A tyrosine, sharing a helix with a glycine and a valine and ringed by charged residues, marks this site on a Gammaproteobacteria protein annotated as the N-methyl-D-aspartate receptor NMDAR2C subunit.

Target sequence: MNTLENRFIDLWCAYSRSPNRQLAKDVHQGLVEYYNEDWRSYHTFKHIRDTLRWLDDCKEHADDSDAIEMAIWFHDCIYVIGASDNEARSRDYFLGVSGGALDDRFRGRVAHLIMDTCHNEKPDSNDGRLIADIDLTSFGLAWEDYYSDFIDVQKECCIHKPATFESKTFYMNKLKERKTIYYSDFYLQHYEASAQHNIANHLDRITLEYQEQGTVS

Starting minibinder, 94 residues: GDAAPRMFLNLMRAAPLSGVLEQAAAFIALVEDPASSEEELRRELRELIAALRENARRRAAEASGGEGERILRRVEERVEETERLFEEFLRERQ

Here is the predicted structure of the unmutated complex.
Amino acid sequence: MNTLENRFIDLWCAYSRSPNRQLAKDVHQGLVEYYNEDWRSYHTFKHIRDTLRWLDDCKEHADDSDAIEMAIWFHDCIYVIGASDNEARSRDYFLGVSGGALDDRFRGRVAHLIMDTCHNEKPDSNDGRLIADIDLTSFGLAWEDYYSDFIDVQKECCIHKPATFESKTFYMNKLKERKTIYYSDFYLQHYEASAQHNIANHLDRITLEYQEQGTVS
Amino acid sequence: GDAAPRMFLNLMRAAPLSGVLEQAAAFIALVEDPASSEEELRRELRELIAALRENARRRAAEASGGEGERILRRVEERVEETERLFEEFLRERQ
Repeated sequence: MNTLENRFIDLWCAYSRSPNRQLAKDVHQGLVEYYNEDWRSYHTFKHIRDTLRWLDDCKEHADDSDAIEMAIWFHDCIYVIGASDNEARSRDYFLGVSGGALDDRFRGRVAHLIMDTCHNEKPDSNDGRLIADIDLTSFGLAWEDYYSDFIDVQKECCIHKPATFESKTFYMNKLKERKTIYYSDFYLQHYEASAQHNIANHLDRITLEYQEQGTVS
Repeated sequence: GDAAPRMFLNLMRAAPLSGVLEQAAAFIALVEDPASSEEELRRELRELIAALRENARRRAAEASGGEGERILRRVEERVEETERLFEEFLRERQ
């Protein structure tokens, strides 16, 4: 079944200066190879598939949903565990593979949107805020799906060393410093309450876990 | 043409993950610049290939069994294909 492959090929060709379906297929195959790296547990092709579905649920709120979709395809393709610049590396990969092939204005919009998935600061555009929310959808899922995604992220983060209380709670604590988890009206309406509940519940469980370990030790 | 994006894909397969991404991207940026001379492009490609080979030698030295030999062979195959695509690009540019 190559439905997602055809979706990518059609998108790539729609923004190509000279459409070439075989080049689009080769670019897609390169992405598949990255997202199928055997050490990946969360940043896999499943994450891309799920994120594309989440875009589909809200793309009427996007100014340029095609640019958001292209950014989703690339935003985690280069990933080095523990690096602070993975999004910039993924942006550079997109720019490298699209140079000479895709429309330059589109390339610029996509490159900017990839950087909006860094989550370091509030994006300055509607679409930047939307892709940032889409990328954090896991926090607002039903508890079982939220927790499953957390475990997968933890597997990746802990390939080289065990998790600590600080490493498990760091990002959730950063999100709690914000007034809201999400930026867009759609995510505030549909995901914010669940994300707040999941984070609070999970932090309580982690705190109890480490208190029990300290008591036993 | 599609020679430039194909060169980039091939270079990234030669040094997986983060080996030479910055250097490959910089080279492709030069390929995209119409002011770049053929001499400059050839010089930059030679330097990039040298970096790919050095990266491969380091990885092969750390590998065990026959994996080191496979790493070196794969890199040379990718270098040969990149050189072929580069000459195709130069023909298209003219």

Every complex here is a model, and every outcome a prediction drawn from it. Each variant mutates the incumbent, the best binder so far, and is compared with it.

## Variant 1

Problem: What do p.Ala4Thr and p.Leu9Ala in helix 1 do alongside p.Glu32Asp in helix 2?

Solution: Predicted binding is far weaker, with no reliable placement of the binder. Its Leu9 originally rests against target Asp26, Val27 and Val97, while its Glu32 pairs with target Arg107. Shortening either could cost contact, but neither mutation is isolated.

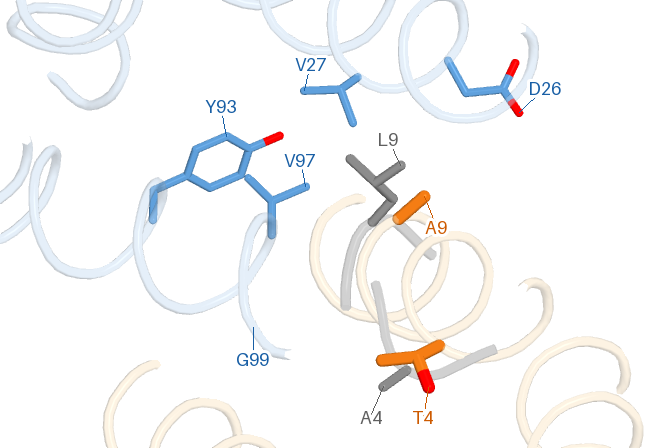
p.Leu9Ala and p.Ala4Thr overlaid on the earlier pose near target Asp26, Val27, Val97 and Gly99, with old side chains gray, new ones orange and target residues blue. Each close-up shows one of several predicted models, with close polar atoms joined by dashes; some don't hold up in repeat predictions, and the text doesn't count them.

## Variant 2

Problem: How does helix 1 take p.Ala4Val, p.Leu9Lys and p.Arg13Lys?

Solution: Predicted affinity falls steeply, and the pose is uncertain. Binder Lys13 retains the charge that paired with target Glu33, but Lys9 brings a charge where leucine met the target's valines, a plausible source of trouble.

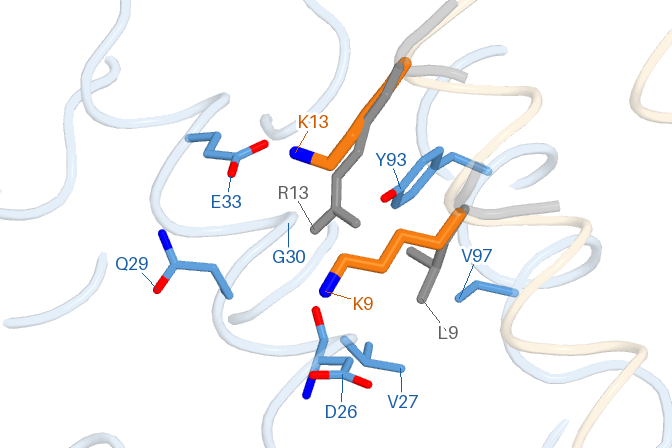
p.Leu9Lys and p.Arg13Lys overlaid on the earlier pose near target Val27, Glu33 and Val97.

## Variant 3

Problem: What about p.Ala4Gln, p.Phe8Glu and p.Arg13Asp in the same helix?

Solution: The set is predicted to be severely damaging, and no trustworthy pose emerges. The binder gives up the ring lying on target Tyr93, Gly96 and Val97 and reverses the charge facing target Glu33. Either could contribute.

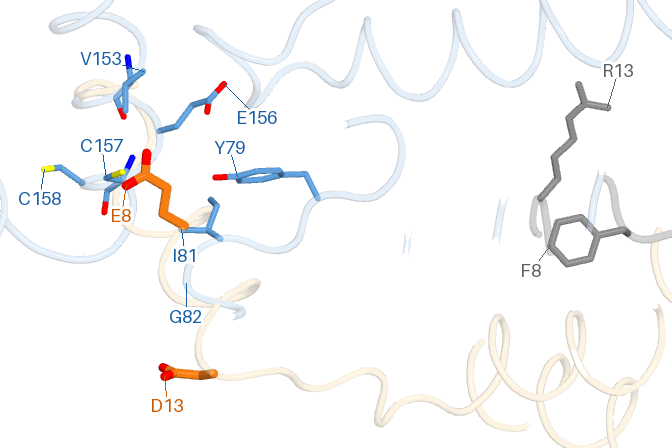
p.Phe8Glu and p.Arg13Asp overlaid on the earlier pose, with target Tyr79, Ile81 and Glu156.

## Variant 4

Problem: Does p.Asp2Glu, in the N-terminal loop, matter?

Solution: It is predicted to be tolerated, without displacing the incumbent. The longer acid keeps the hydrogen bond to target Asn20 but leaves target Leu23, suggesting that this packing matters little.

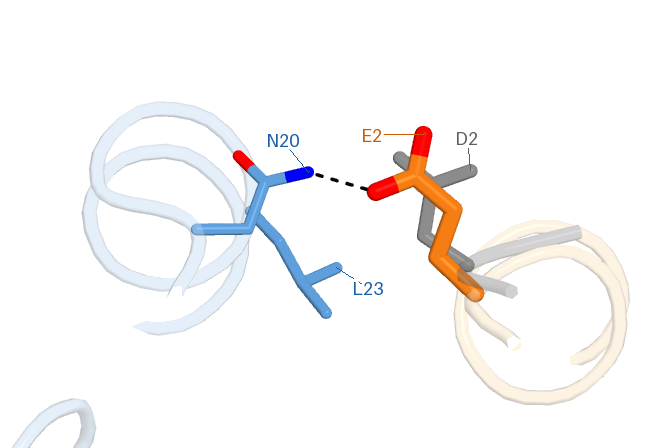
p.Asp2Glu with target Asn20 and Leu23.

## Variant 5

Problem: What does the charge reversal p.Glu22Arg do in helix 2?

Solution: Predicted binding is essentially unchanged, so the incumbent stays. The glutamate has no lasting partner, whereas the arginine forms salt bridges with target Asp85 and Asp92. Exposed ion pairs may barely repay the cost of shedding water.

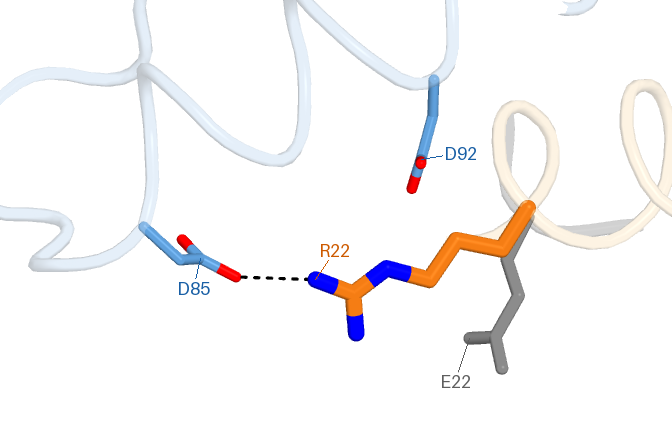
p.Glu22Arg with target Asp85 and Asp92.

## Variant 6

Problem: What if p.Glu22Arg comes with p.Ala25Arg and p.Ile28Thr, all in helix 2?

Solution: Predicted affinity rises sharply, and this becomes the incumbent. Binder Arg22 again pairs with target Asp85 and Asp92, despite nearby target Arg89. Binder Arg25 lies along target Asp92 and Leu95, where alanine made no sustained contact, and Thr28 only grazes target Gly96, as isoleucine did. Elsewhere, binder Pro5 reaches target Val97 and binder Arg13 loses its salt bridge.

Since p.Glu22Arg alone is neutral, the gain appears to need one or both companions. The long Arg25 side chain is a plausible but unproven contributor.

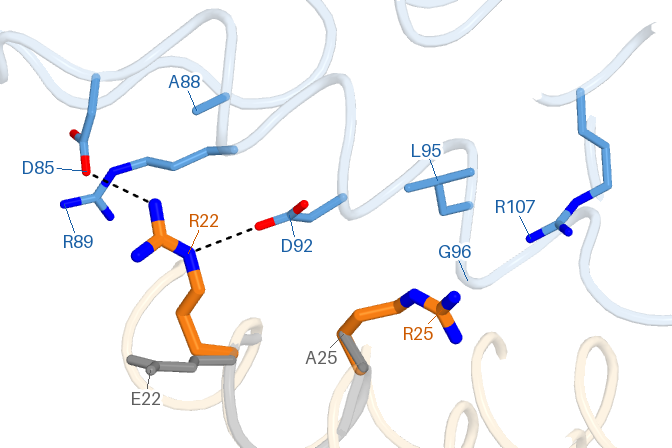
p.Ala25Arg and p.Glu22Arg with target Asp85, Arg89, Asp92 and Leu95.

## Variant 7

Problem: How do p.Pro5Ala and p.Phe8Tyr in helix 1 fare with p.Leu21Val in helix 2?

Solution: Predicted binding is weaker. Binder Ala5 still touches target Leu23 and Val97, and Tyr8 keeps the phenylalanine's partners. The shorter Val21 loses the leucine's packing against target Ile78, Arg89 and Tyr93, though that loss cannot be singled out as the cause.

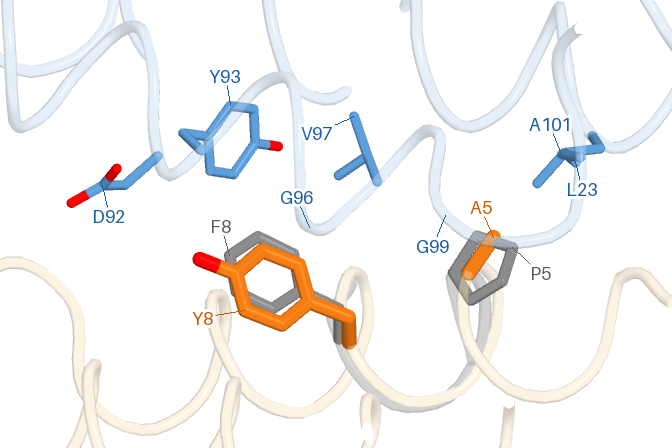
p.Pro5Ala and p.Phe8Tyr with target Leu23, Tyr93, Gly96 and Val97.

## Variant 8

Problem: What does p.Phe8Tyr do alone?

Solution: It is predicted to diminish binding greatly, more than the preceding combination does. The ring still meets target Tyr93, Gly96 and Val97, and polar contacts appear elsewhere, so the contacts do not explain the drop. The added hydroxyl may fit poorly here.

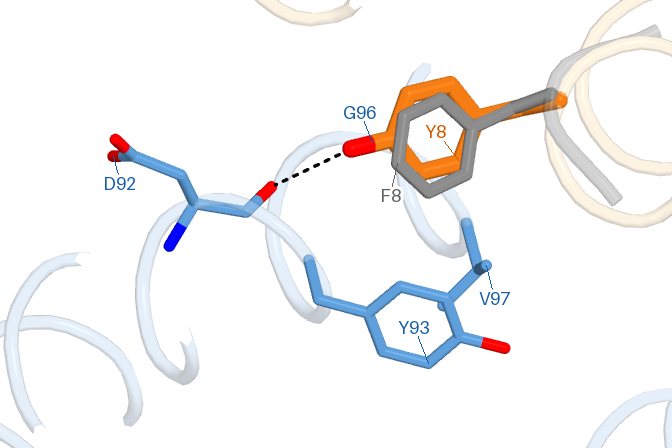
p.Phe8Tyr with target Tyr93, Gly96 and Val97.

## Variant 9

Problem: How does helix 2 respond to p.Glu32Asn?

Solution: Predicted affinity holds level, and the incumbent remains. The glutamate's packing against target Gly99 gives way to a hydrogen bond with that residue's backbone. Salt bridges are gained and lost elsewhere, and a negative charge seems dispensable here.

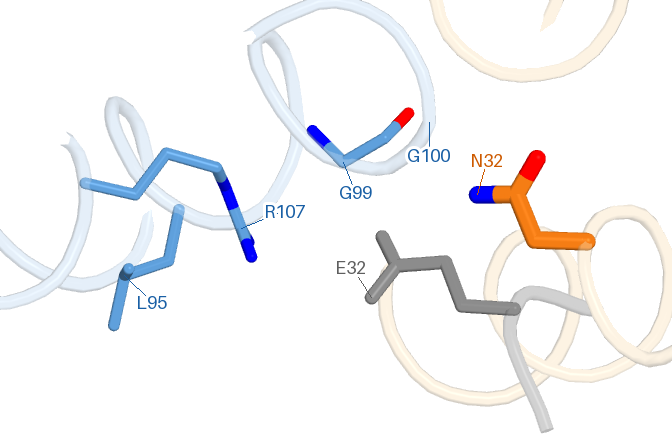
p.Glu32Asn with target Gly99, Gly100 and Arg107.

## Variant 10

Problem: What follows from p.Leu21Gln in helix 2?

Solution: Predicted binding is much weaker. The glutamine still touches target Arg89 and hydrogen-bonds to target Asp92, but abandons target Ile78 and Tyr93. Binder Leu17 takes up those contacts, while binder Arg22 loses target Asp85. Together with the valine variant, this suggests that position 21 needs both reach and nonpolar character.

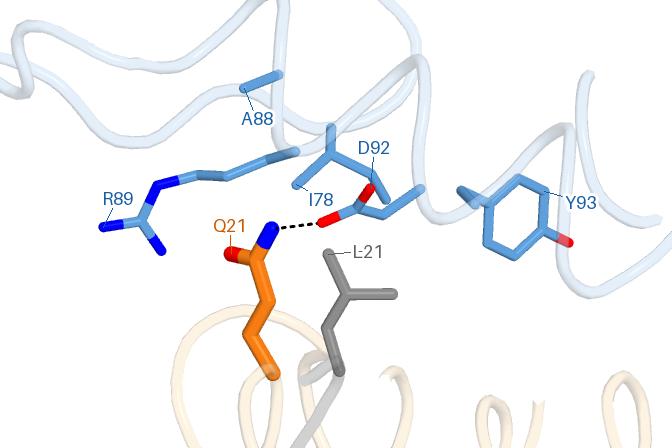
p.Leu21Gln with target Ile78, Arg89, Asp92 and Tyr93.

## Variant 11

Problem: What happens with p.Leu9Tyr in helix 1 plus p.Arg25Asp and p.Glu32Leu in helix 2?

Solution: Predicted affinity falls a long way, and the binder shifts. Its Tyr9 keeps target Asp26 but trades Val97 for Gly30. Its Asp25 pairs with target Arg89, and its Leu32 leaves target Gly99 for Asp92 and Leu95, formerly the partners of binder Arg25. The new contacts may reflect a poorer seating, with no single mutation clearly responsible.

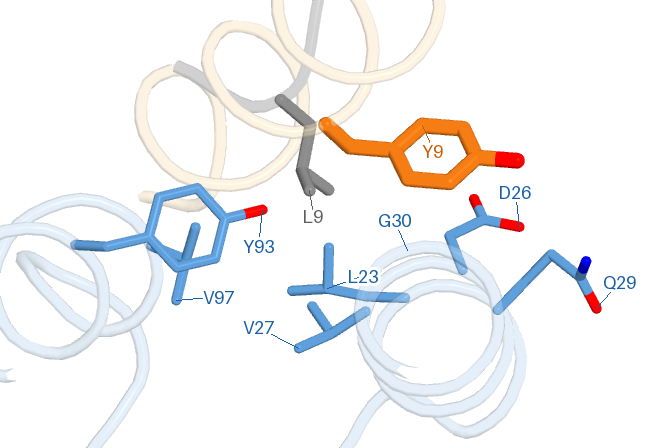
p.Leu9Tyr with target Asp26, Gly30 and Val97.

## Variant 12

Problem: How do p.Arg6Asn and p.Phe8Gln in helix 1 combine with p.Glu32Arg in helix 2?

Solution: They are predicted to be highly damaging, and the pose moves. Binder Asn6 lacks the arginine's salt bridge to target Asp26, and binder Arg32 merely brushes target Gly99 and Gly100. Binder Gln8 replaces ring packing with hydrogen bonds to the backbone of target Gly96 and Gly99. Their separate effects remain unresolved.

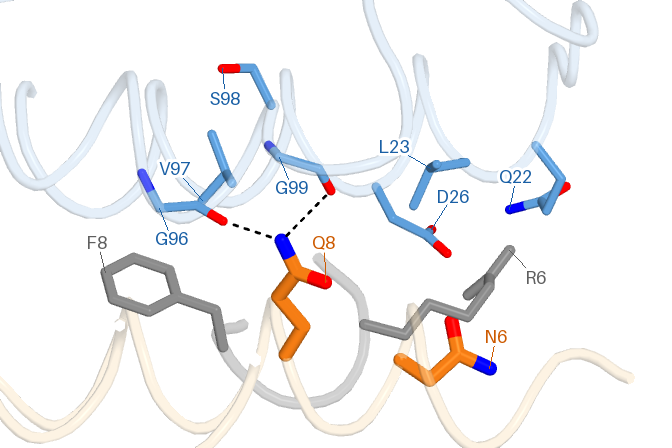
p.Phe8Gln and p.Arg6Asn with target Asp26, Gly96 and Gly99.

## Variant 13

Problem: What is the effect of p.Pro5Gln, early in helix 1?

Solution: This mutation is predicted to diminish binding drastically, leaving no dependable pose. The proline nestles against target Leu23 and Val97, contacts that alanine also makes. A longer, polar side chain probably suits that nonpolar spot poorly.

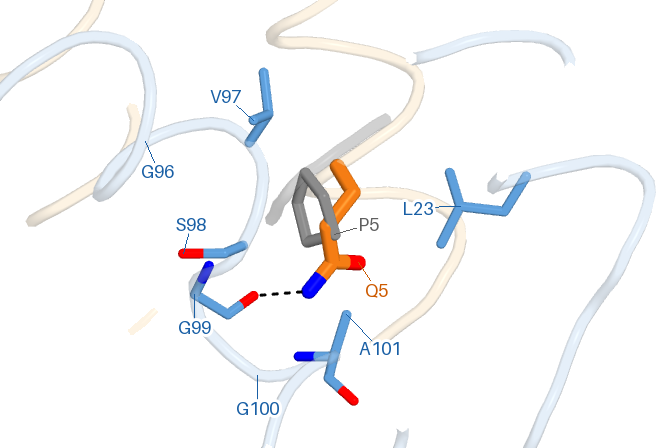
p.Pro5Gln with target Leu23 and Val97.

## Variant 14

Problem: What comes of p.Ala4Ile and p.Arg13His in helix 1 with p.Ser18Leu in the following loop?

Solution: Predicted affinity falls. Binder Ile4 settles against target Gly99. Binder His13, replacing a loosely engaged arginine, contacts target Gly30, Glu33 and Tyr34 and hydrogen-bonds to Glu33 and Tyr93. Binder Leu18, however, forfeits the serine's hydrogen bond to target Arg89 and only skims target Ile78, which might outweigh those gains.

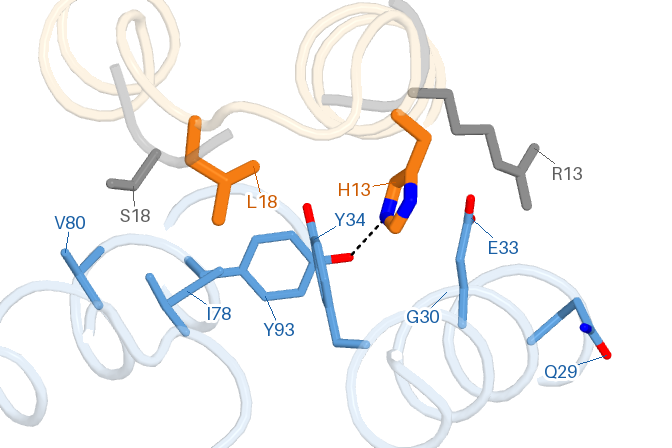
p.Arg13His and p.Ser18Leu with target Glu33, Tyr34, Ile78 and Tyr93.

## Variant 15

Problem: How does p.Arg6Tyr fare in helix 1?

Solution: The mutation is predicted to be tolerated and is not carried forward. The salt bridge to target Asp26 goes, but the tyrosine lies against target Leu23 and Asp26, hydrogen-bonding to the former's backbone and to the latter. The exchange appears roughly even.

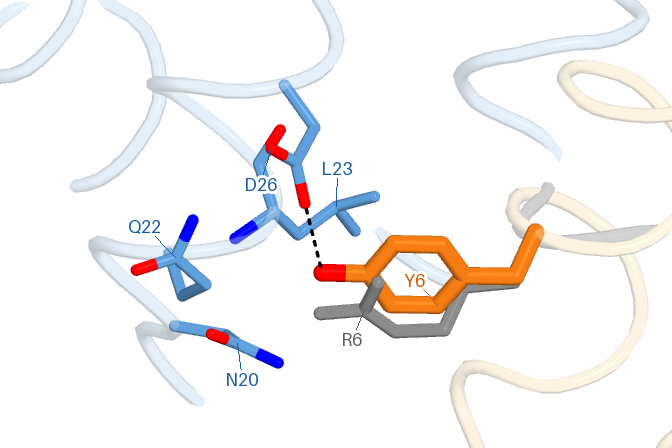
p.Arg6Tyr with target Leu23 and Asp26.

## Variant 16

Problem: What does p.Phe8Asn do in helix 1?

Solution: It is predicted to boost binding and yields a new incumbent. The asparagine gives up the ring's packing on target Tyr93, Gly96 and Val97 and hydrogen-bonds to the backbone of target Gly99. Binder Met12 now covers target Gly96 and Val97, binder Pro5 moves from target Leu23 to Ala101, and binder Asp2 disengages.

A short amide may satisfy exposed backbone while leaving room for the methionine. Similar contacts accompany glutamine in variant 12, however, so side-chain length or that variant's other mutations presumably matter.

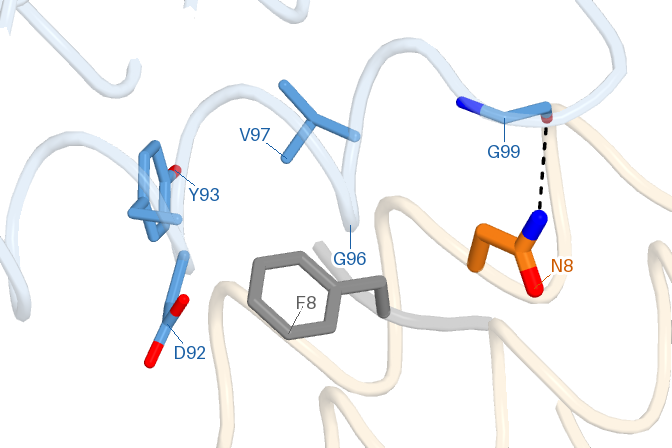
p.Phe8Asn with target Tyr93, Gly96, Val97 and Gly99.

## What the target wants

The best design carries p.Phe8Asn, p.Glu22Arg, p.Ala25Arg and p.Ile28Thr. Its interface is confidently modeled, and its predicted binding is far stronger than the starting design's.

Final sequence: GDAAPRMNLNLMRAAPLSGVLRQARAFTALVEDPASSEEELRRELRELIAALRENARRRAAEASGGEGERILRRVEERVEETERLFEEFLRERQ

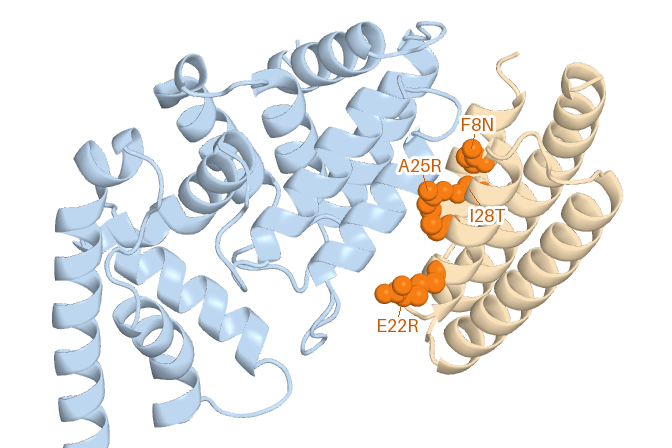
The whole final complex, with the target pale blue, the binder pale orange and side chains that differ from the start as orange spheres.

On helix 1, the predictions favor nonpolar cover for target Val27, Tyr93, Gly96 and Val97, supplied by binder Leu9 and Met12, although neither is mutated alone. They also favor a compact residue such as proline at binder position 5 and asparagine at 8, reaching the backbone of target Gly99.

On helix 2, they favor leucine at 21 and the combination of Arg22, Arg25 and Thr28, facing target Asp85, Asp92, Leu95 and Gly96. Binder Arg13 and Glu32 pair with target Glu33 and Arg107, but these bridges come and go without tracking outcomes. Binder positions 2, 6 and 32 each accept an alternative.

The predictions argue against glutamine at 5 or 21, tyrosine at 8 and, less certainly, replacing Leu9. An added salt bridge or hydrogen bond does not by itself ensure stronger predicted binding.